The binder covered a largely helical face of acyl carrier protein, where aspartates and glutamates lie among patches of hydrophobic side chains, and extended onto the adjoining loops.

Target sequence: MDERFLKVTAIISEQLDVDIEKITLETSLIDDLEADSLDVVELIMAFEDEFGTKIDETALENIQTVDDIINAIS

The starting design, an antibody Fv: VH: QVQLVQSGAEVKKPGASVKVSCKASGYNFTSHAIHWVRQAPGQGLEWMGRIMPVMGDTKYAPRLQDRVTMTRDTSTSTVYMELSSLRSEDTAVYYCARRSRDQKIYWGQGTTVTVSS VL: DVVMTQSPLSLPVTLGQPASISCKSSQSLLSRYGITLLNWFQQRPGQSPRRLIYWVSNRVSGVPDRFSGSGSGTDFTLKISRVEAEDVGVYYCMQYLNLPYTFGQGTRLEIK

Folding the sequences together gives this model.
């Protein structure tokens, strides 16, 4: 199991109060987890803090799934 | 129902260590970080750090990082906070806490640690 | 560390009257995404703290509407429009933009 995937899913699970075992690479933040735009912003800030990186604005606009997040923090 | 139940009060001498437990129930233990916050008598709140139970990774307040260790046991759904080289200033109530999506916080009941010579 | 400074530290108030608590941070709490990461907590006597307000002005569900938060940048205010007996306790502002998360010193609200 990829360490980045585990950390990302833990952050999503905590912020959105979702069982971590239900999150996959294909999970959509908006469609599957019902995140609103403010949820997404708070998640992105948590990812940036965890991974010590800043997510590019273009990448932010294209984030829909967990896999998109993994690619954006790589 | 989410619950965080902490171990009982402790009395320690300066220079000793204390290990406080926080047992979680009512949710998937690995899904949420556990934060530790302490409150000295008559004083404010101090964030000590947090642990993410899925991998056991931690972040500590820099002021405490040389003396604090947070661990977890996923088989018992329990987080531990250990503070070493105790001083009288470490006398406080120690809380574990977890956030929820509705922006509430679930708190443990608190554990009083008294450090006296 | 971001220093959070509250005033007053002691706030005696008459039942039914308004109360106002100031919180100042040593640096801006505005994130690059336009949200400001400032909480208000209430701690009633003998209880664990509870979050009242997040993102400066958003009430946590179940918090009465007599509580309101305002402010921006480094200057923030918690207001209680009409103090009730159950509001007795200590109020803390907290920032969570930067690690370590830090709290104000607390403001003790008492009924006089």
């Amino acid at each position: 199991m990829d360490e980045r995937f585990l950390k990302v899913t833990a952050i999503i699970s905590e912020q959105l109060d979702v069982d971590i075992e239900k999150i996959t690479l294909e999970t959509s933040l908006i469609d599957d987890l019902e995140a609103d735009s403010l949820d997404v912003v708070e998640l992105i800030m948590a990812f940036e803090d965890e991974f010590g990186t800043k997510i590019d604005e273009t990448a932010l606009e294209n984030i829909q799934t967990v896999d998109d997040i993994i690619n954006a923090i790589s | 129902q989410v619950q965080l139940v902490q171990s009982g009060a402790e009395v320690k001498k300066p220079g000793a260590s204390v290990k406080v437990s926080c047992k979680a129930s009512g949710y998937n233990f690995t899904s949420h970080a556990i934060h530790w916050v302490r409150q000295a008598p008559g004083q404010g709140l101090e964030w000590m750090g947090r642990i993410m139970p899925v991998m056991g990774d931690t972040k500590y307040a820099p002021r405490l990082q040389d003396r604090v260790t947070m661990t977890r046991d996923t088989s018992t759904s329990t987080v531990y906070m250990e503070l070493s080289s105790l001083r009288s200033e470490d006398t406080a109530v120690y809380y574990c806490a977890r956030r929820s999506r509705d922006q509430k916080i679930y708190w443990g009941q608190g554990t009083t640690v008294t450090v006296s010579s | 560390d971001v220093v959070m400074t509250q005033s007053p530290l002691s706030l005696p108030v008459t039942l039914g009257q308004p109360a106002s608590i100031s919180c100042k941070s040593s640096q801006s709490l505005l994130s690059r995404y336009g949200i400001t990461l400032l909480n208000w907590f209430q701690q009633r006597p003998g209880q664990s703290p509870r979050r009242l307000i997040y993102w400066v002005s958003n009430r946590v569900s179940g918090v009465p509407d007599r509580f309101s938060g305002s402010g921006s940048g480094t200057d923030f205010t918690l207001k209680i429009s009409r103090v009730e007996a159950e509001d007795v306790g200590v109020y803390y502002c907290m920032q969570y933009l930067n690690l370590p998360y830090t709290f104000g010193q607390g403001t003790r609200l008492e009924i006089k």

Numbering is sequential along each chain. Binder residues are marked VH or VL, and unmarked residues belong to the target. All structures were predicted, and every effect reflects a computed assessment of the interface rather than a measurement. Each variant was made from, and compared with, the best design so far, called the incumbent.

After VH P53T/Q103K, the binder was predicted to hold the target far more tightly than the starting design did. In CDR-H3, VH Gln103 had only grazed Glu42, whereas lysine formed a salt bridge with it. VH position 53 made no stable contact as proline or threonine, although nearby VH Asp57 gained a salt bridge with Lys7. The lysine offered a plausible explanation, but neither change was tested alone. Both were carried forward.

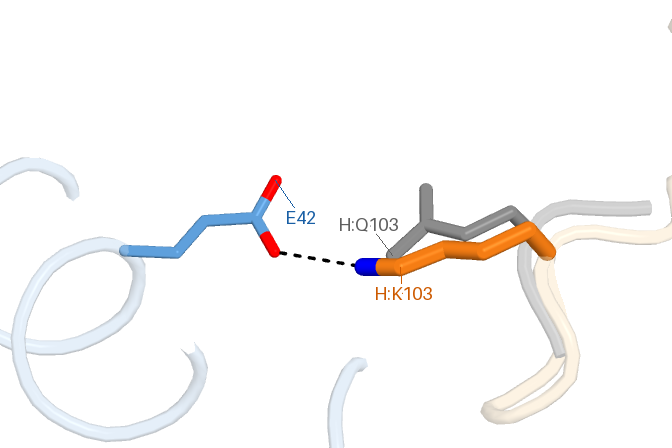
VH Q103K beside Glu42, with the old side chain in gray, the new one in orange and the target in blue. Only one of the repeated predictions is pictured each time, with dashes for its possible hydrogen bonds; the text goes by what most predictions agree on, which may be fewer bonds.

Predicted binding strength for the VH A33R variant was far lower than for the incumbent. The CDR-H1 alanine had scarcely reached Glu14. Arginine formed a salt bridge there, but VH Asn28 and VH Ser31 lost hydrogen bonds to Glu21, Ser13 and Ile20. Accommodating the long side chain probably displaced the loop, at a cost the charge pair could not repay.

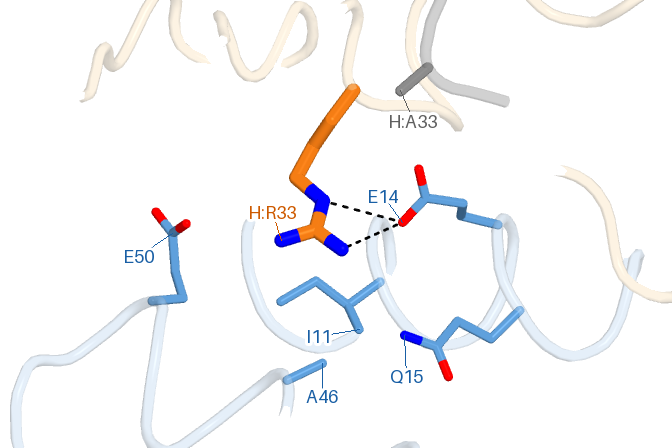
VH A33R with Ile11, Glu14, Gln15 and Glu50.

For the variant combining VH D57P with VL Y33D, the modelled interface bound far worse. VH Asp57 had paired with Lys7, while VL Tyr33 in CDR-L1 had covered Val41, Ile44, Met45 and Leu60 and hydrogen-bonded to Glu48. The variant could not be placed reliably, so its contacts were unknown. Aspartate would suit this acid-edged hydrophobic patch poorly, but the proline may also have contributed.

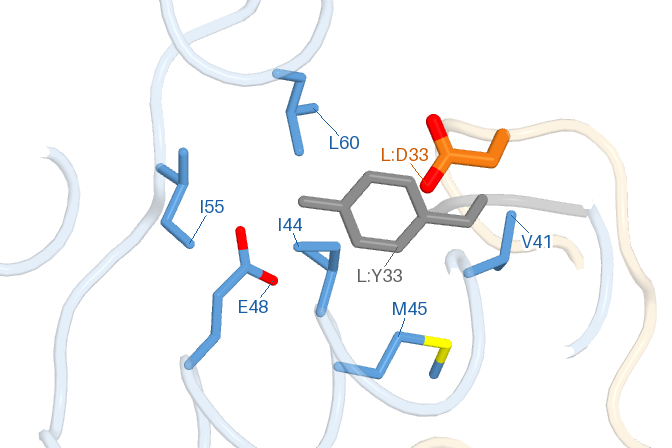
VL Y33D with Val41, Ile44, Met45, Glu48 and Leu60.

After VH H32R, the binder showed a large loss in predicted affinity. In CDR-H1, the histidine had rested against Glu14 and Asp17, hydrogen-bonding to the latter. Arginine yielded no dependable model of the complex. The fit of the compact ring may have mattered more than added positive charge, even between acidic residues.

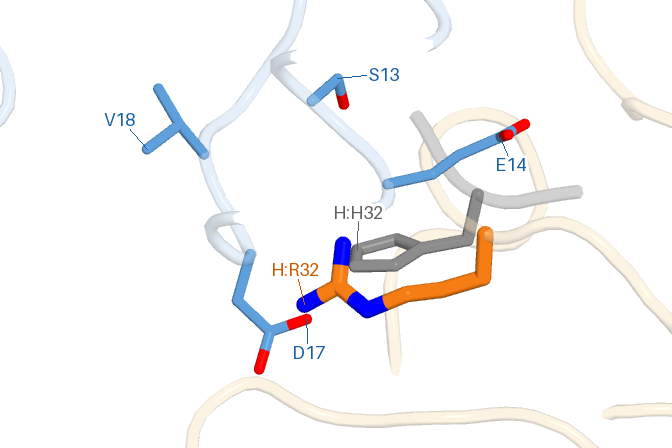
VH H32R with Ser13, Glu14, Asp17 and Val18.

With VH R101H, the binder was expected to hold on far more loosely than the incumbent. Histidine preserved this CDR-H3 position's packing against Leu16 and Asp17, but lost the salt bridge with Asp39 and the hydrogen bonds to the backbone of Leu33 and Glu34. Shorter and mostly neutral, it apparently lacked the reach and charge needed here.

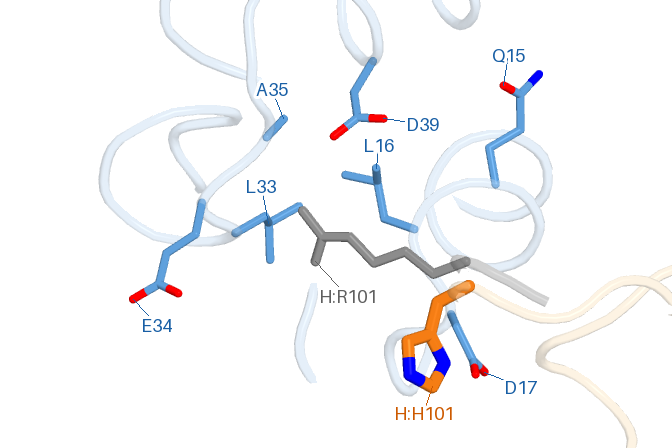
VH R101H with Leu16, Asp17, Leu33, Glu34 and Asp39.

Computed binding strength for the VL Y33F variant was about level with the incumbent, which was retained. Phenylalanine gave up the contact with Glu48, including the hydrogen bond, yet still covered Val41, Ile44, Met45 and Leu60. Because the change removed only a hydroxyl, it suggested that the ring supplied most of this residue's contribution.

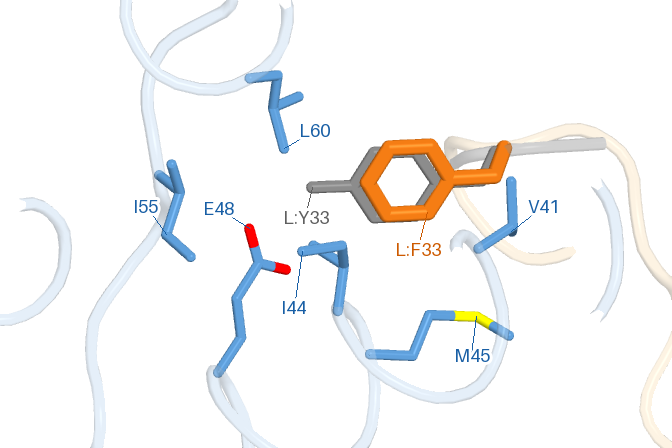
VL Y33F with Val41, Ile44, Met45, Glu48 and Leu60.

For the VL I35V variant, the interface was predicted to bind worse. Both side chains lay against Val41 and Met45 from CDR-L1, so the contacts alone did not explain the difference. Valine, one carbon smaller, may have filled the space less completely.

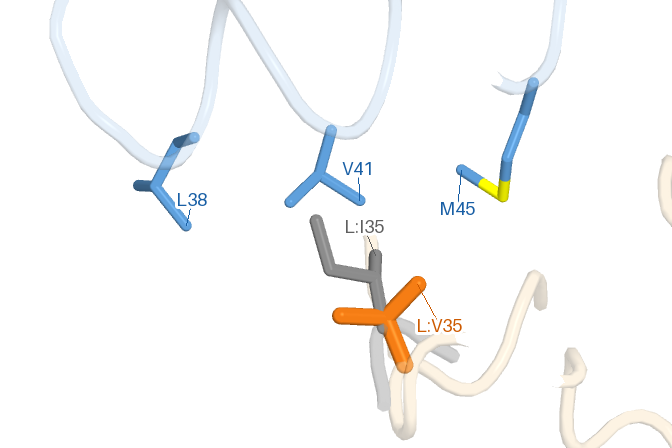
VL I35V with Leu38, Val41 and Met45.

After VH K59S/R101S, modelled affinity fell far below the incumbent's. VH Lys59 in CDR-H2 had leaned on Glu50, and VH Arg101 had linked Asp39 with the neighbouring target loop. No trustworthy binding geometry emerged for the serines. Removing two long, positive side chains from an acidic interface was a likely cause, although their shares could not be separated.

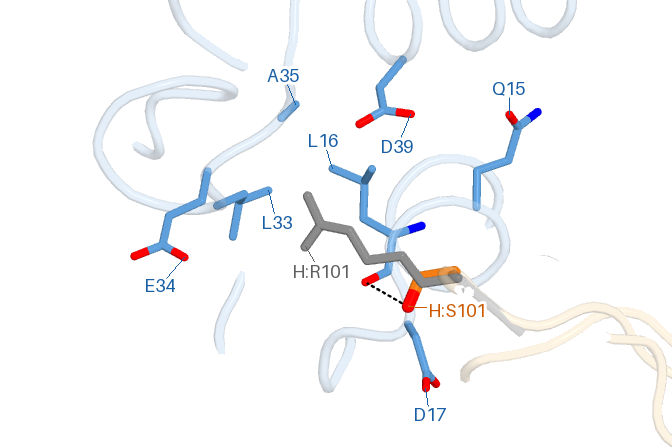
VH R101S with Leu16, Asp17, Glu34 and Asp39.

After VH M55D, the binder was predicted to grip the target more loosely. The CDR-H2 methionine had packed against Leu6 and Lys7. Aspartate still touched Leu6 and formed a salt bridge with Lys7, but VH Met52 lost contact with Ile11 and VL Arg32 lost its hydrogen bond to Ile55. The charge pair seemed a poor exchange for nonpolar packing.

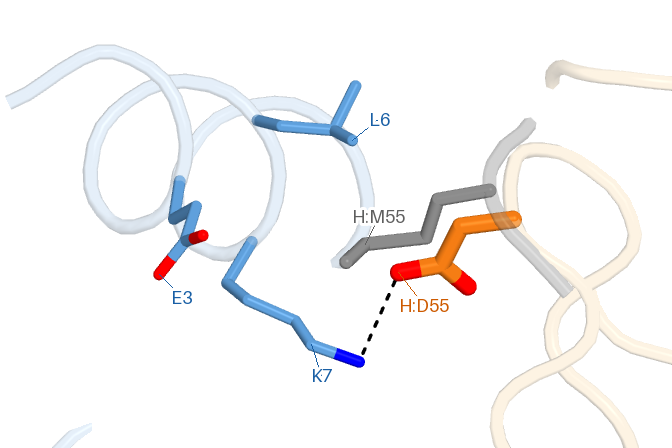
VH M55D with Glu3, Leu6 and Lys7.

Predicted binding strength for the VH M55I variant roughly matched the incumbent's, and methionine stayed. Isoleucine maintained the packing against Leu6 and Lys7, consistent with a site that favored hydrophobic character without demanding one particular shape.

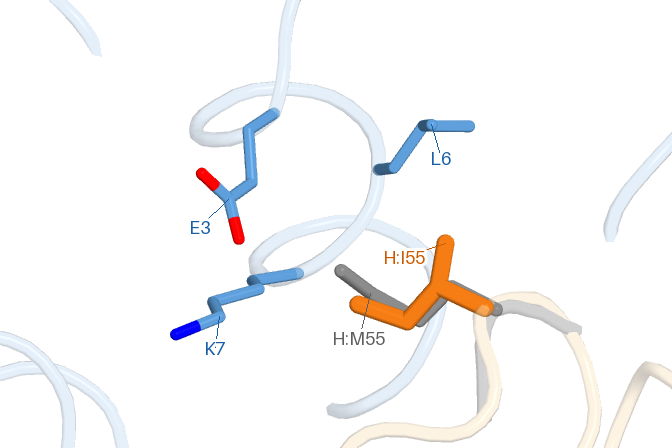
VH M55I with Glu3, Leu6 and Lys7.

For the VH T30W/R50H variant, the computed interface bound far worse. VH Thr30 had brushed Ile20 and Glu21, and VH Arg50 in CDR-H2 had formed a salt bridge with Glu50. Neither replacement made a lasting contact, and CDR-H1 lost hydrogen bonds to Ile20 and Glu21. The missing salt bridge, a loop disturbed by tryptophan, or both could have been responsible.

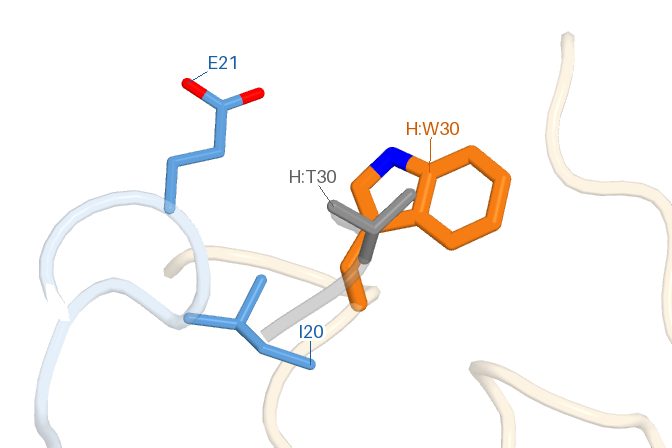
VH T30W with Ile20 and Glu21.

After VL R32Y, the binder showed a steep drop in expected affinity. This CDR-L1 arginine had paired with Glu48 and donated a hydrogen bond to the backbone of Ile55. Tyrosine kept only the packing against Lys54. Those polar interactions apparently outweighed any repulsion between the arginine and Lys54.

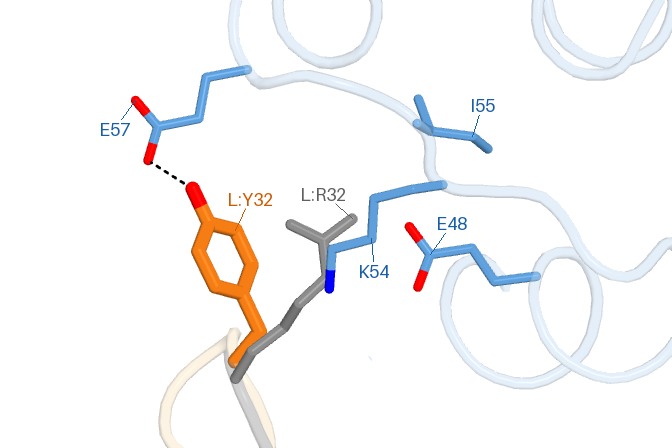
VL R32Y with Glu48, Lys54 and Ile55.

With VH A33F, the binder was predicted to hold on more tightly than the incumbent. Where alanine had barely met the target, phenylalanine lay against Ala10, Ile11 and Glu14, and its backbone hydrogen-bonded to Glu14. It took over the Ala10 and Ile11 contacts from VH Met52 and, unlike arginine, preserved the neighbouring CDR-H1 hydrogen bonds. The site thus seemed to accept bulk that was flat and nonpolar. This variant became the incumbent.

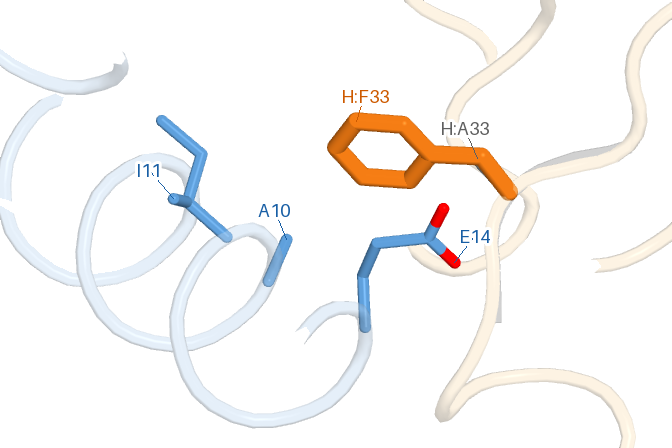
VH A33F with Ala10, Ile11 and Glu14.

Modelled binding strength for the VL Y96E variant was higher than for the incumbent. The CDR-L3 tyrosine had made only glancing contact with Glu42, and glutamate found no consistent partner on the target. No contacts were gained elsewhere, leaving the improvement unexplained. The change was carried forward.

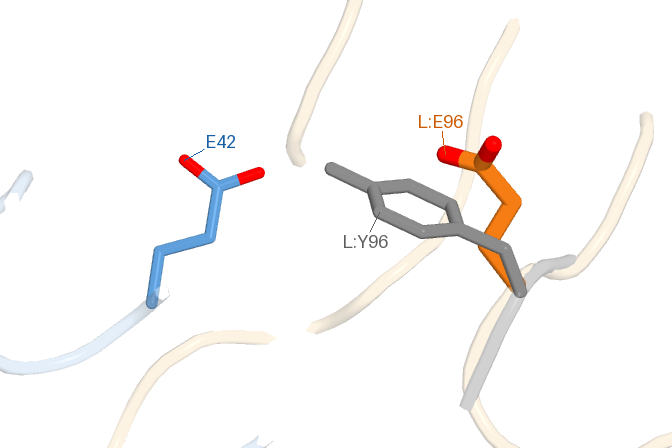
VL Y96E with Glu42.

For the VH F33R/S100H variant, the interface was predicted to bind far worse. Arginine traded the phenylalanine's packing for a salt bridge with Glu14, and CDR-H1 again lost hydrogen bonds to Ser13, Ile20 and Glu21. In CDR-H3, VH Ser100 had skimmed Asp17, whereas histidine made no stable contact. The resemblance to VH A33R implicated the arginine without clearing the histidine.

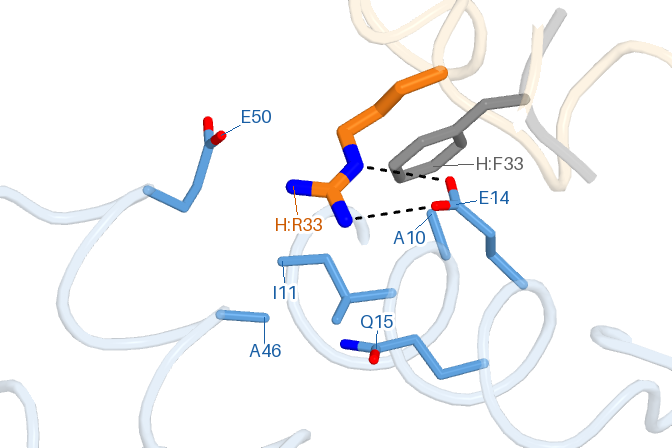
VH F33R with Ala10, Ile11, Glu14 and Glu50.

After VH R101K, predicted affinity was near parity with the incumbent, which stayed in place. Lysine lost the hydrogen bond to the Glu34 backbone but retained the packing against Leu16 and Asp17 and the salt bridge with Asp39. Set beside VH R101H, this suggested that delivering a positive charge to Asp39 was the position's main role.

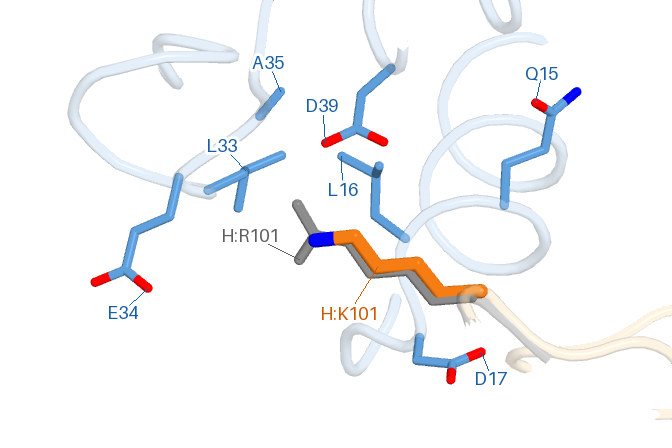
VH R101K with Leu16, Asp17, Glu34 and Asp39.

The best design overall carried VH A33F/P53T/Q103K and VL Y96E. Its interface was modelled with confidence, and it was predicted to bind far better than the starting design.

Final sequence: VH: QVQLVQSGAEVKKPGASVKVSCKASGYNFTSHFIHWVRQAPGQGLEWMGRIMTVMGDTKYAPRLQDRVTMTRDTSTSTVYMELSSLRSEDTAVYYCARRSRDKKIYWGQGTTVTVSS VL: DVVMTQSPLSLPVTLGQPASISCKSSQSLLSRYGITLLNWFQQRPGQSPRRLIYWVSNRVSGVPDRFSGSGSGTDFTLKISRVEAEDVGVYYCMQELNLPYTFGQGTRLEIK

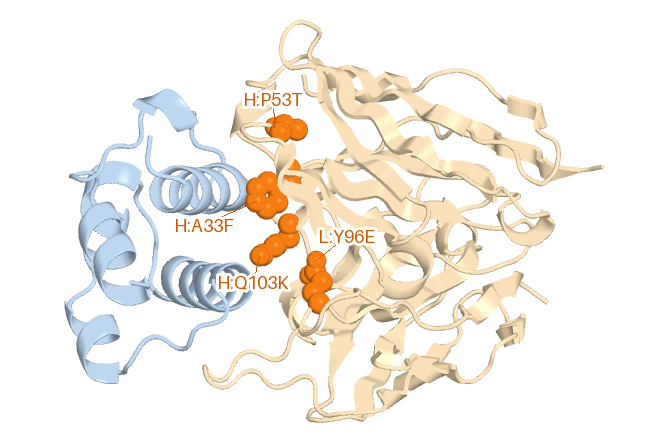
The final complex, with the target in pale blue, the binder in pale orange and side chains that differ from the start as orange spheres.

The predictions favored a binder that met this target's carboxylates with long, well-placed positive side chains: arginine or lysine at VH 101 for Asp39, and arginine at VL 32 for Glu48. VH Lys103 opposite Glu42 and VH Arg50 opposite Glu50 fitted the same pattern, although neither was tested alone. The hydrophobic patches were best served by an aromatic ring at VL 33, isoleucine at VL 35, phenylalanine at VH 33, and methionine or isoleucine at VH 55. Histidine was preferred at VH 32 and, for unclear reasons, glutamate at VL 96.

The changes to avoid were those that removed established salt bridges, trimmed hydrophobic contacts or put aspartate in their place. Positive charge was not favored everywhere, even on so acidic a surface: beside Glu14, at VH 32 and VH 33, the predictions strongly preferred a ring that fitted to an arginine.